# An antibody Fv against a Bradyrhizobium YidB family protein

Target, a YidB family protein from Bradyrhizobium: MRPFDNFGNVFIGLAGQVAASGLPELLGAALKRSSIGNLQTVVDRLSSSGFADRVFSWADNQSKPSISPGEVAEALGPENVASLADSLGVPKESALNLLADKLPTAVGEATKHGEITVHRVRAAG

Starting heavy chain (HC) and light chain (LC), each numbered sequentially: VH: EVQLLESGGGLVQPGGSLRLTCATSGFSFDISVLSWVRQAPGKGLEWVSSYFMLLLKSYYADSVKGRFTISRDNSKSTLSLHMNSLRAEDSALYFCAKHIPVDIESLAIDSWGQGTLVTVSS VL: DIQMTQSPSTLSASVGDRVTITCRASQSIDSYLAWYQQKPGKAPKLLIYTASTLQSGVPSRFSGSGSGTEFTLTISSLQPDDFATYYCQHSYNPLFTFGQGTKVEIK

This is the structural model for those sequences.
């Protein structure tokens, strides 16, 4: 048993699911243990919460504009954030920071591999 | 396949600052654990600092705490070591090192760069 | 901090000898210990992780054993390529300290 700070439960609990697959599979495993379920749900909630343009940019792999932890929290809602934090064994702030940091890359990779679908939202014009 | 390429070493006066950079490729940077390990001339290996990319968590040896800051740039897959208040005992070859992928609990270092030399001298 | 102490600091041996290097941790680190080999002017190379698991590509004459606080690296029949300095390192917590090293020299 290793005494790791906030890292130990996340690292050990996900270690067997990550190596060959990369970031989308790691996040998918964590999300599956939570009420969120999968990466597609995260993408769908972000898109419906006013962040569709950013999600599309990530999926298109042209640019990776950032998203804040607060914006992720707004899209997911408090119950989903709490469930994810509990499944990872970390504080809610740490879970939100993880998602905010990792989502741009994870969405791009998952879309490239056909693991999720992101629909273009037509802008007025 | 895995590549770690350090740069930014050089000669600096005591009290000065340097920024080391490690350019990486051939592995999933966003979920990796990377370290700086240094070796003074004729001496052993000394762990300096690590960054756990998954949880955005950094750790430092006591000897460098408060003086060195480890950081990363995801867009470039680079790790940096910002060194301030440098002392003669910080003179060493600084290696960038990659730990075994997260699916293995070991956290041993399985890949090393060639190092970049830092000399702190008046 | 977990202190790692290697013995001996220097070891003189001949080709064909059985070489044993020990590493002692200041507290139990379970089996979270790695062994590295380093030759002059080169970066270290991983030999063994998790106390006894041989890294891919490492010759089978290298082996590791131990748990808790006492660990050994054994070279069953020393070869010319094995004259180097060897380090242990724990990964029990995120302060990944090294032992001071053991230099294996030609007798």
């Amino acid at each position: 048993m290793r005494p790791f700070d906030n890292f130990g439960n996340v690292f050990i609990g996900l270690a067997g699911q990550v190596a060959a697959s990369g970031l989308p599979e790691l996040l998918g495993a964590a999300l599956k243990r939570s009420s969120i379920g999968n990466l597609q749900t995260v993408v769908d909630r972000l898109s419906s919460s006013g962040f569709a343009d950013r999600v599309f940019s990530w999926a298109d792999n042209q640019s990776k504009p950032s998203i804040s932890p607060g914006e992720v929290a707004e899209a997911l809602g408090p119950e989903n954030v709490a469930s994810l934090a509990d499944s990872l064994g970390v504080p809610k702030e740490s879970a939100l920071n993880l998602l905010a940091d990792k989502l741009p890359t994870a969405v791009g990779e998952a879309t490239k591999h056909g693991e999720i679908t992101v629909h273009r939202v037509r802008a007025a014009g | 396949e895995v590549q770690l390429l350090e740069s930014g070493g050089g000669l600096v006066q005591p009290g000065g600052s340097l920024r080391l950079t490690c350019a990486t490729s051939g592995f999933s940077f966003d979920i990796s654990v990377l370290s700086w390990v240094r070796q003074a001339p004729g001496k052993g290996l000394e762990w300096v600092s690590s960054y756990f990319m998954l949880l955005l968590k950094s750790y430092y040896a006591d000897s460098v705490k408060g003086r060195f800051t480890i950081s990363r740039d995801n867009s470039k897959s680079t790790l940096s070591l910002h060194m301030n208040s440098l002392r003669a005992e910080d003179s060493a070859l600084y290696f960038c090192a990659k730990h075994i992928p997260v699916d293995i609990e070991s956290l041993a270092i399985d890949s090393w760069g060639q190092g970049t030399l830092v000399t702190v001298s008046s | 901090d977990i202190q790692m102490t290697q013995s001996p600091s220097t070891l003189s041996a001949s080709v064909g000898d059985r070489v044993t290097i020990t590493c002692r941790a200041s507290q139990s680190i379970d089996s979270y210990l790695a062994w590295y080999q380093q030759k002059p002017g080169k970066a270290p190379k991983l030999l063994i992780y998790t106390a006894s698991t041989l890294q891919s590509g490492v010759p089978s004459r290298f082996s590791g054993s131990g748990s808790g606080t006492e660990f050994t690296l054994t070279i069953s029949s020393l070869q010319p390529d094995d004259f180097a300095t060897y380090y242990c390192q724990h990964s029990y917590n995120p302060l990944f300290t090294f032992g001071q090293g053991t230099k294996v020299e030609i007798k």

All structures and binding outcomes here are computed, not measured.

## The CDR3 loops

LC Tyr92, in CDR3, rests against target Arg2 and Pro3. With glutamine in place of Tyr92, is the mutant a predicted downgrade from the starting design?

Result: Yes, a downgrade. The mutant cannot be placed reliably on the target. A flat aromatic ring probably suits the proline and arginine better than a flexible amide does.

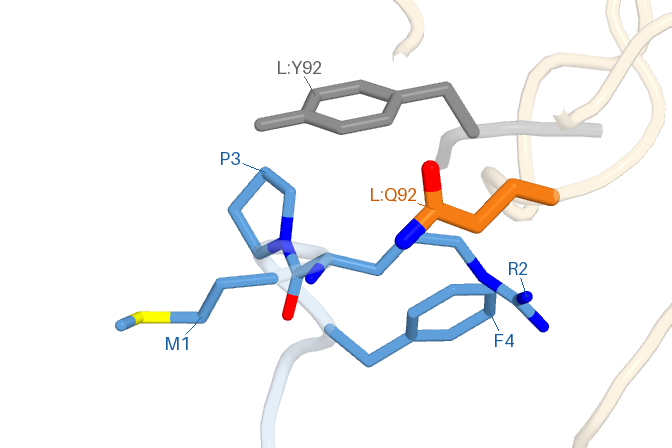
Glutamine in place of LC Tyr92, overlaid on the earlier pose near target Met1 to Phe4, with the old side chain gray, the new one orange and target residues blue. Dashes in these pictures mark polar contacts in a single prediction; the text goes by what most predictions agree on, which may be fewer bonds.

HC Asp103 has no consistent target contact, HC Leu107 touches target Phe4, and LC Ser91 makes a backbone hydrogen bond with target Arg2. Do tryptophan in place of Asp103, isoleucine in place of Leu107 and histidine in place of Ser91 together raise predicted binding?

Result: They don't; they lower it. No dependable pose emerges. The added bulk may crowd the interface, but no single mutation can be blamed.

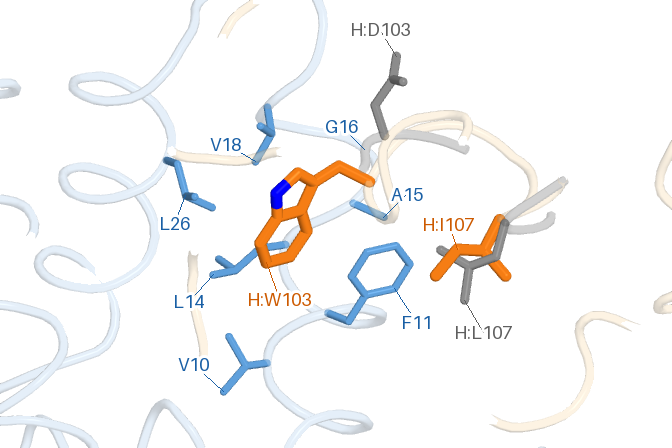
Tryptophan at HC 103 and isoleucine at HC 107, overlaid on the earlier pose near target Phe11, Leu14, Ala15 and Val18.

LC Asn93 only grazes target Pro3 and Phe4. With threonine in place of Asn93, is the mutant predicted to be a poorer binder than the starting design?

Result: No, a far better one, and it becomes the best design so far. Thr93 settles against target Pro3, while HC Val102 gains contact with target Ala15 and HC Glu105 with target Ile12. Threonine's methyl group plausibly suits the proline ring, and its branching may steady the loop.

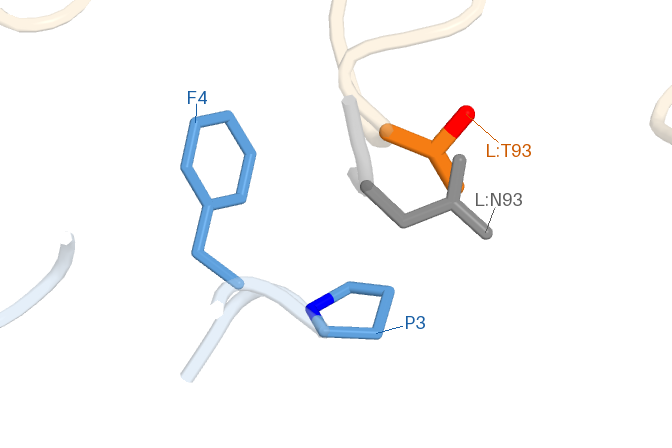
Threonine in place of LC Asn93, beside target Pro3 and Phe4.

## HC CDR1 and CDR2

HC Asp30, in CDR1, forms a salt bridge and a backbone hydrogen bond with target Lys102. It also hydrogen-bonds to target Thr105, touches target Leu23 and lies near the like-charged target Asp101. Is leucine in place of Asp30 a predicted downgrade from the best design so far?

Result: Yes, a large one, with no trustworthy pose. Leucine removes the like charge, but its side chain can form neither a salt bridge nor a hydrogen bond, which probably matters more.

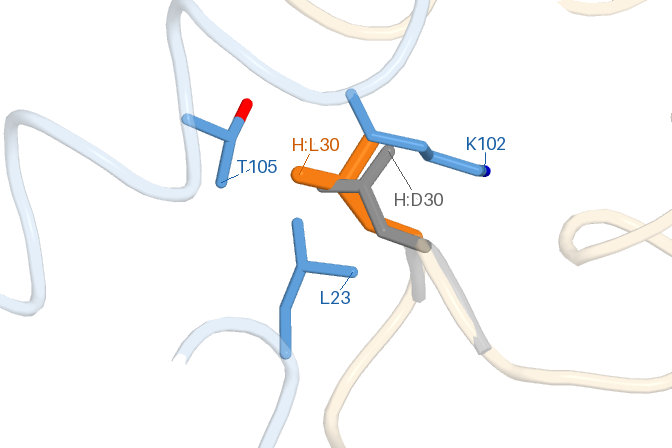
Leucine in place of HC Asp30, overlaid on the earlier pose near target Leu23, Lys102 and Thr105.

In the best design so far, HC Leu54 in CDR2 touches target Phe11 and Leu26, HC Asp103 touches target Ala15 and Ala19, and HC Asp30 pairs with target Lys102. Do methionine in place of Leu54, serine in place of Asp103 and leucine in place of Asp30 raise predicted binding?

Result: They don't; they lower it sharply, and the pose is uncertain. Leu30 causes a large drop alone, so this says little about the other mutations.

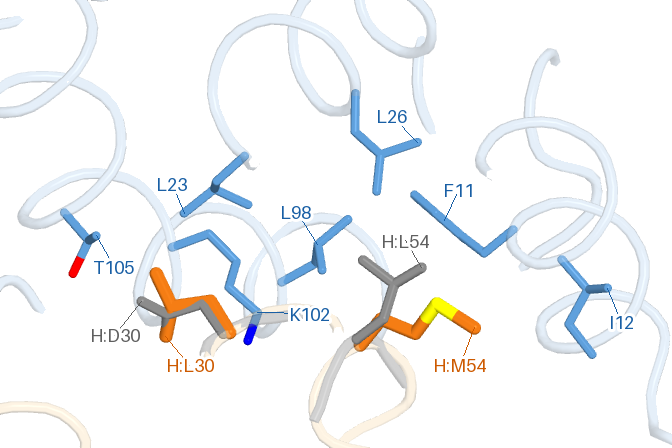
Methionine at HC 54 and leucine at HC 30, overlaid on the earlier pose near target Phe11, Leu23, Leu26 and Lys102.

HC Lys57 forms a salt bridge with target Asp5. With isoleucine in place of Lys57, is the mutant expected to bind more poorly than the best design so far?

Result: Yes, far more poorly. Ile57 meets target Phe7, HC Val33 and Phe52 gain target Phe11, and HC Ile31 gains target Val18. However, the salt bridge goes, and HC Asp30 loses target Leu23 and Thr105. In this setting, the new packing apparently cannot repay those losses.

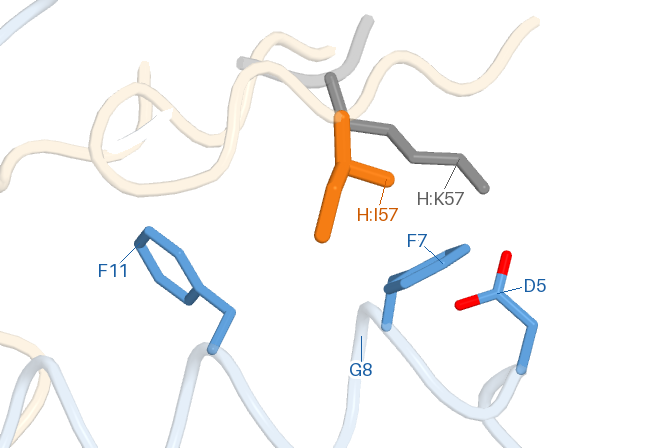
Isoleucine in place of HC Lys57, near target Asp5, Phe7 and Phe11.

HC Leu56 lies against target Asn97 and Asp101. Should arginine in place of Leu56 count as a predicted downgrade from the best design so far?

Result: Yes, a steep one, leaving no reliable pose. Arginine could in principle pair with target Asp101, but it may be too long here, and target Lys102 is nearby.

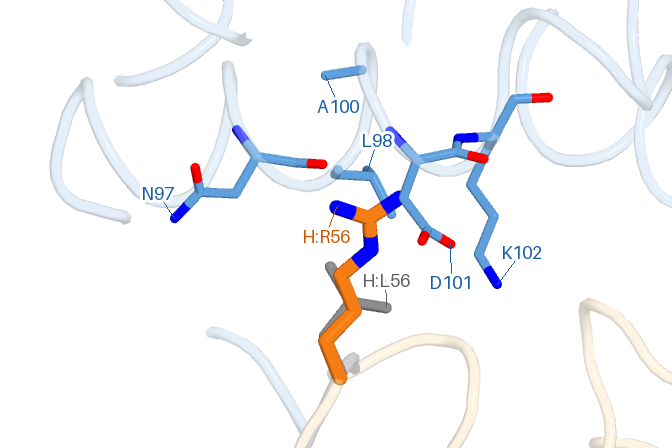
Arginine in place of HC Leu56, overlaid on the earlier pose near target Asn97, Asp101 and Lys102.

Does tryptophan in place of HC Leu56, the same residue that touches target Asn97 and Asp101, raise predicted binding?

Result: It doesn't; it lowers it greatly, and placement is again uncertain. Since a charged and an aromatic replacement both fare badly, limited room is a plausible shared cause.

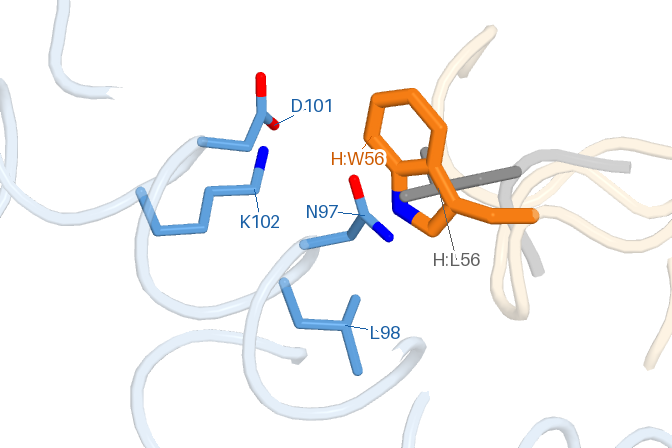
Tryptophan in place of HC Leu56, near target Asn97, Leu98, Asp101 and Lys102.

HC Leu54 contacts target Phe11 and Leu26. With only methionine in place of Leu54, is the mutant a poorer predicted binder than the best design so far?

Result: Yes, much poorer, with no dependable pose to explain why. Methionine is also hydrophobic, but its longer, unbranched shape may fit badly with the surrounding loop as it stands.

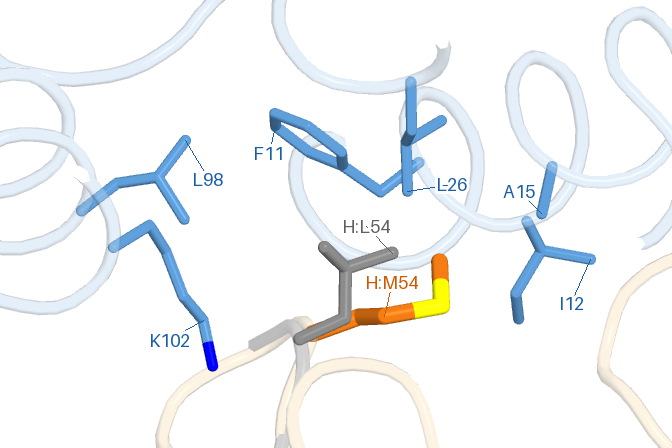
Methionine in place of HC Leu54, overlaid on the earlier pose near target Phe11, Leu26 and Leu98.

HC Leu54 touches target Phe11 and Leu26, HC Leu55 touches target Phe7 and Gly8, and HC Lys57 pairs with target Asp5. Is a mutant with methionine in place of Leu54 and isoleucine in place of both Leu55 and Lys57 a predicted downgrade from the best design so far?

Result: No, an upgrade, and all three mutations are kept. Met54 reaches target Phe11, Leu23, Leu26 and Leu27, Ile55 touches target Phe7 and Phe11, and Ile57 touches target Phe7. HC Tyr59 now contacts and hydrogen-bonds to target Asp5, and HC Ile31 gains target Ser21, although HC Asp30 loses its hydrogen bond to target Thr105.

Met54 and Ile57 are each strongly unfavorable alone, so the loop probably repacks as a unit, with Tyr59 partly replacing the lost salt bridge. Ile55 is not tested alone, and its share is unknown.

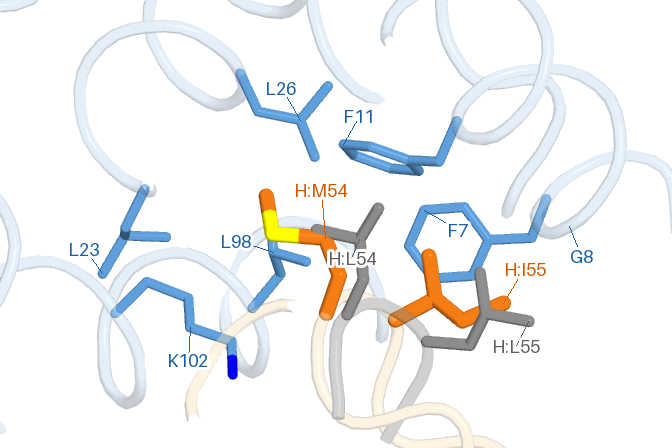
Methionine at HC 54 and isoleucine at HC 55, near target Phe7, Phe11, Leu23 and Leu26.

## Acidic positions in the CDRs

HC Asp103, in CDR3, now touches target Ala15. Does glutamate in place of Asp103 raise predicted binding?

Result: It does, and Glu103 is carried forward. It still touches target Ala15, while HC Tyr59 loses its packing against target Asp5. These contacts do not explain the gain.

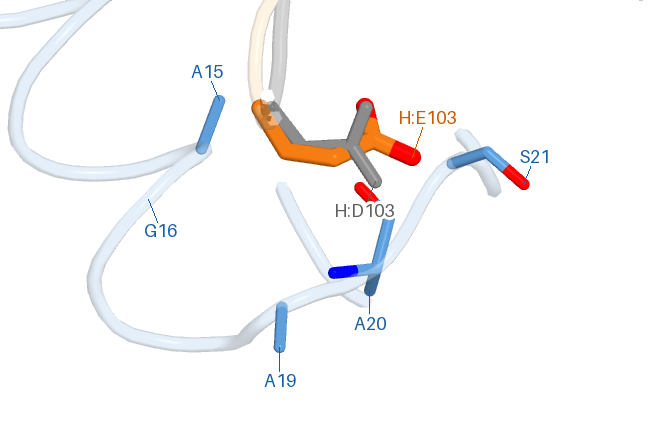
Glutamate in place of HC Asp103, near target Ala15, Gly16 and Ala19.

HC Asp30 pairs with target Lys102 and touches target Leu23 and Thr105. HC Ile31 contacts target Gly22, Leu23 and Leu26, and HC Glu103 contacts target Ala15. With leucine in place of Asp30, asparagine in place of Ile31 and glutamine in place of Glu103, is the mutant a poorer predicted binder than the best design so far?

Result: Yes, far poorer, and it adopts a different pose. Leu30 has no stable contact, Asn31 touches target Val18 and Ala19 and hydrogen-bonds to the latter's backbone, and Gln103 meets target Gly22. Losing both the salt bridge and a hydrophobic neighbor may unseat CDR1, though the effects cannot be separated.

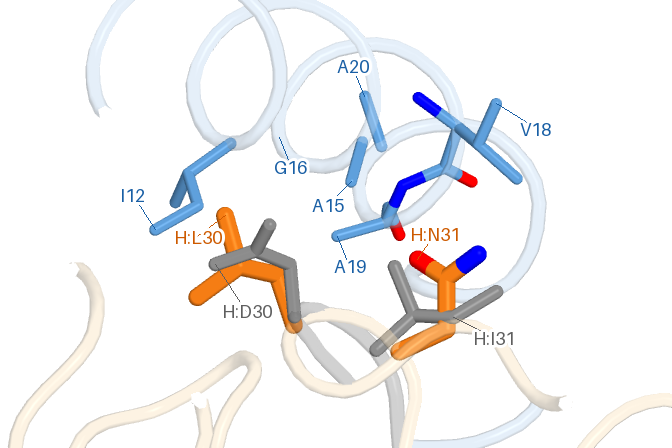
Asparagine at HC 31 and leucine at HC 30, with the earlier binder overlaid on this mutant's pose, near target Ala15, Val18 and Ala19.

LC Asp30, in CDR1, makes no lasting contact with the target. Is serine in place of LC Asp30 a predicted downgrade from the best design so far?

Result: No, essentially a lateral move, and it is not kept. Serine also stays clear of the target, which probably explains why the lost charge matters so little.

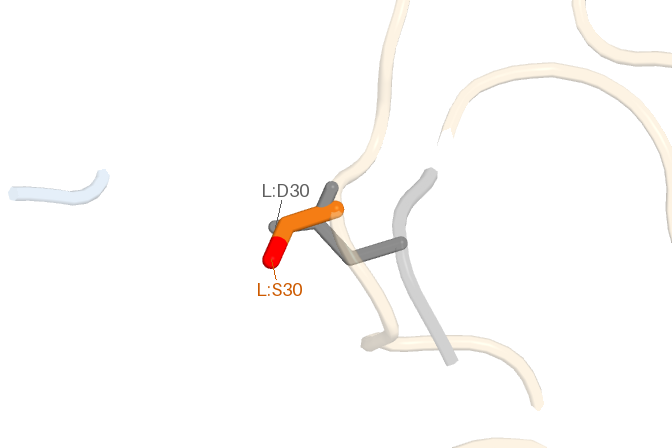
Serine in place of LC Asp30, with no target residue close enough to draw.

HC Asp30 holds target Lys102 through a salt bridge and a backbone hydrogen bond, touches target Leu23 and Thr105, and sits near target Asp101. Does glutamate in place of HC Asp30 raise predicted binding?

Result: It does, and the mutation is kept. Glu30 retains those interactions, adds packing against target Lys102 and restores the hydrogen bond to target Thr105. HC Leu56 also gains contact with target Asn97. The extra methylene probably gives the same charge a better reach.

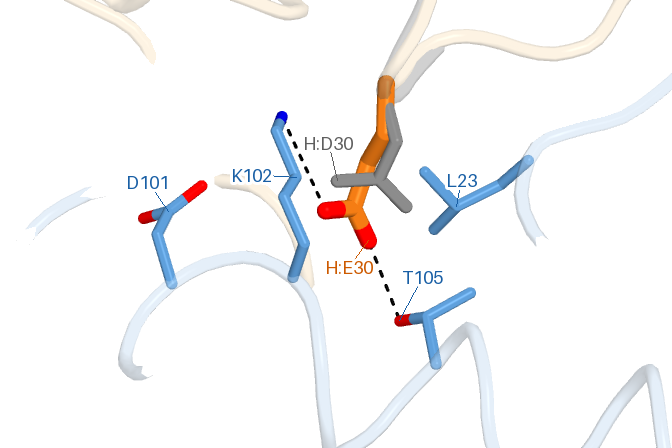
Glutamate in place of HC Asp30, near target Leu23, Asp101, Lys102 and Thr105.

## The whole interface

The best design overall carries LC Thr93 and HC Glu30, Met54, Ile55, Ile57 and Glu103. It is predicted to bind far better than the starting design, with a confidently modelled interface.

Final sequences: VH: EVQLLESGGGLVQPGGSLRLTCATSGFSFEISVLSWVRQAPGKGLEWVSSYFMMILISYYADSVKGRFTISRDNSKSTLSLHMNSLRAEDSALYFCAKHIPVEIESLAIDSWGQGTLVTVSS VL: DIQMTQSPSTLSASVGDRVTITCRASQSIDSYLAWYQQKPGKAPKLLIYTASTLQSGVPSRFSGSGSGTEFTLTISSLQPDDFATYYCQHSYTPLFTFGQGTKVEIK

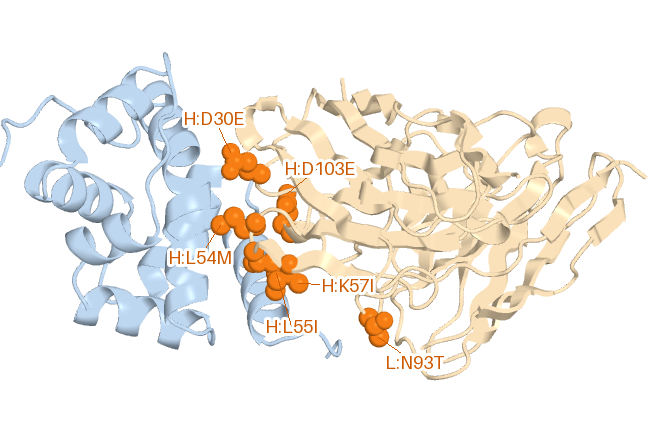
The final complex, with the target pale blue, the binder pale orange and side chains that differ from the start as orange spheres.

The predictions favor an acid at HC 30, preferably glutamate, facing target Lys102 and Thr105. The target's hydrophobic surface of Phe7, Phe11, Leu23, Leu26 and Leu27 is best met by HC Met54, Ile55 and Ile57 installed together, with HC Ile31 alongside. Polar partners complete this region: HC Tyr59 for target Asp5, and HC Arg72 and Asn74 for target Asp101.

At the target's N-terminus, the predictions favor aromatic LC Tyr92 and compact LC Thr93 against Arg2 and Pro3, while HC Phe52, HC Leu107 and LC Pro94 surround target Phe4. Glutamate is preferred to aspartate at HC 103, beside target Ala15.

They argue against leucine at HC 30, large side chains at HC 56, glutamine at LC 92, and introducing HC Met54 or Ile57 alone.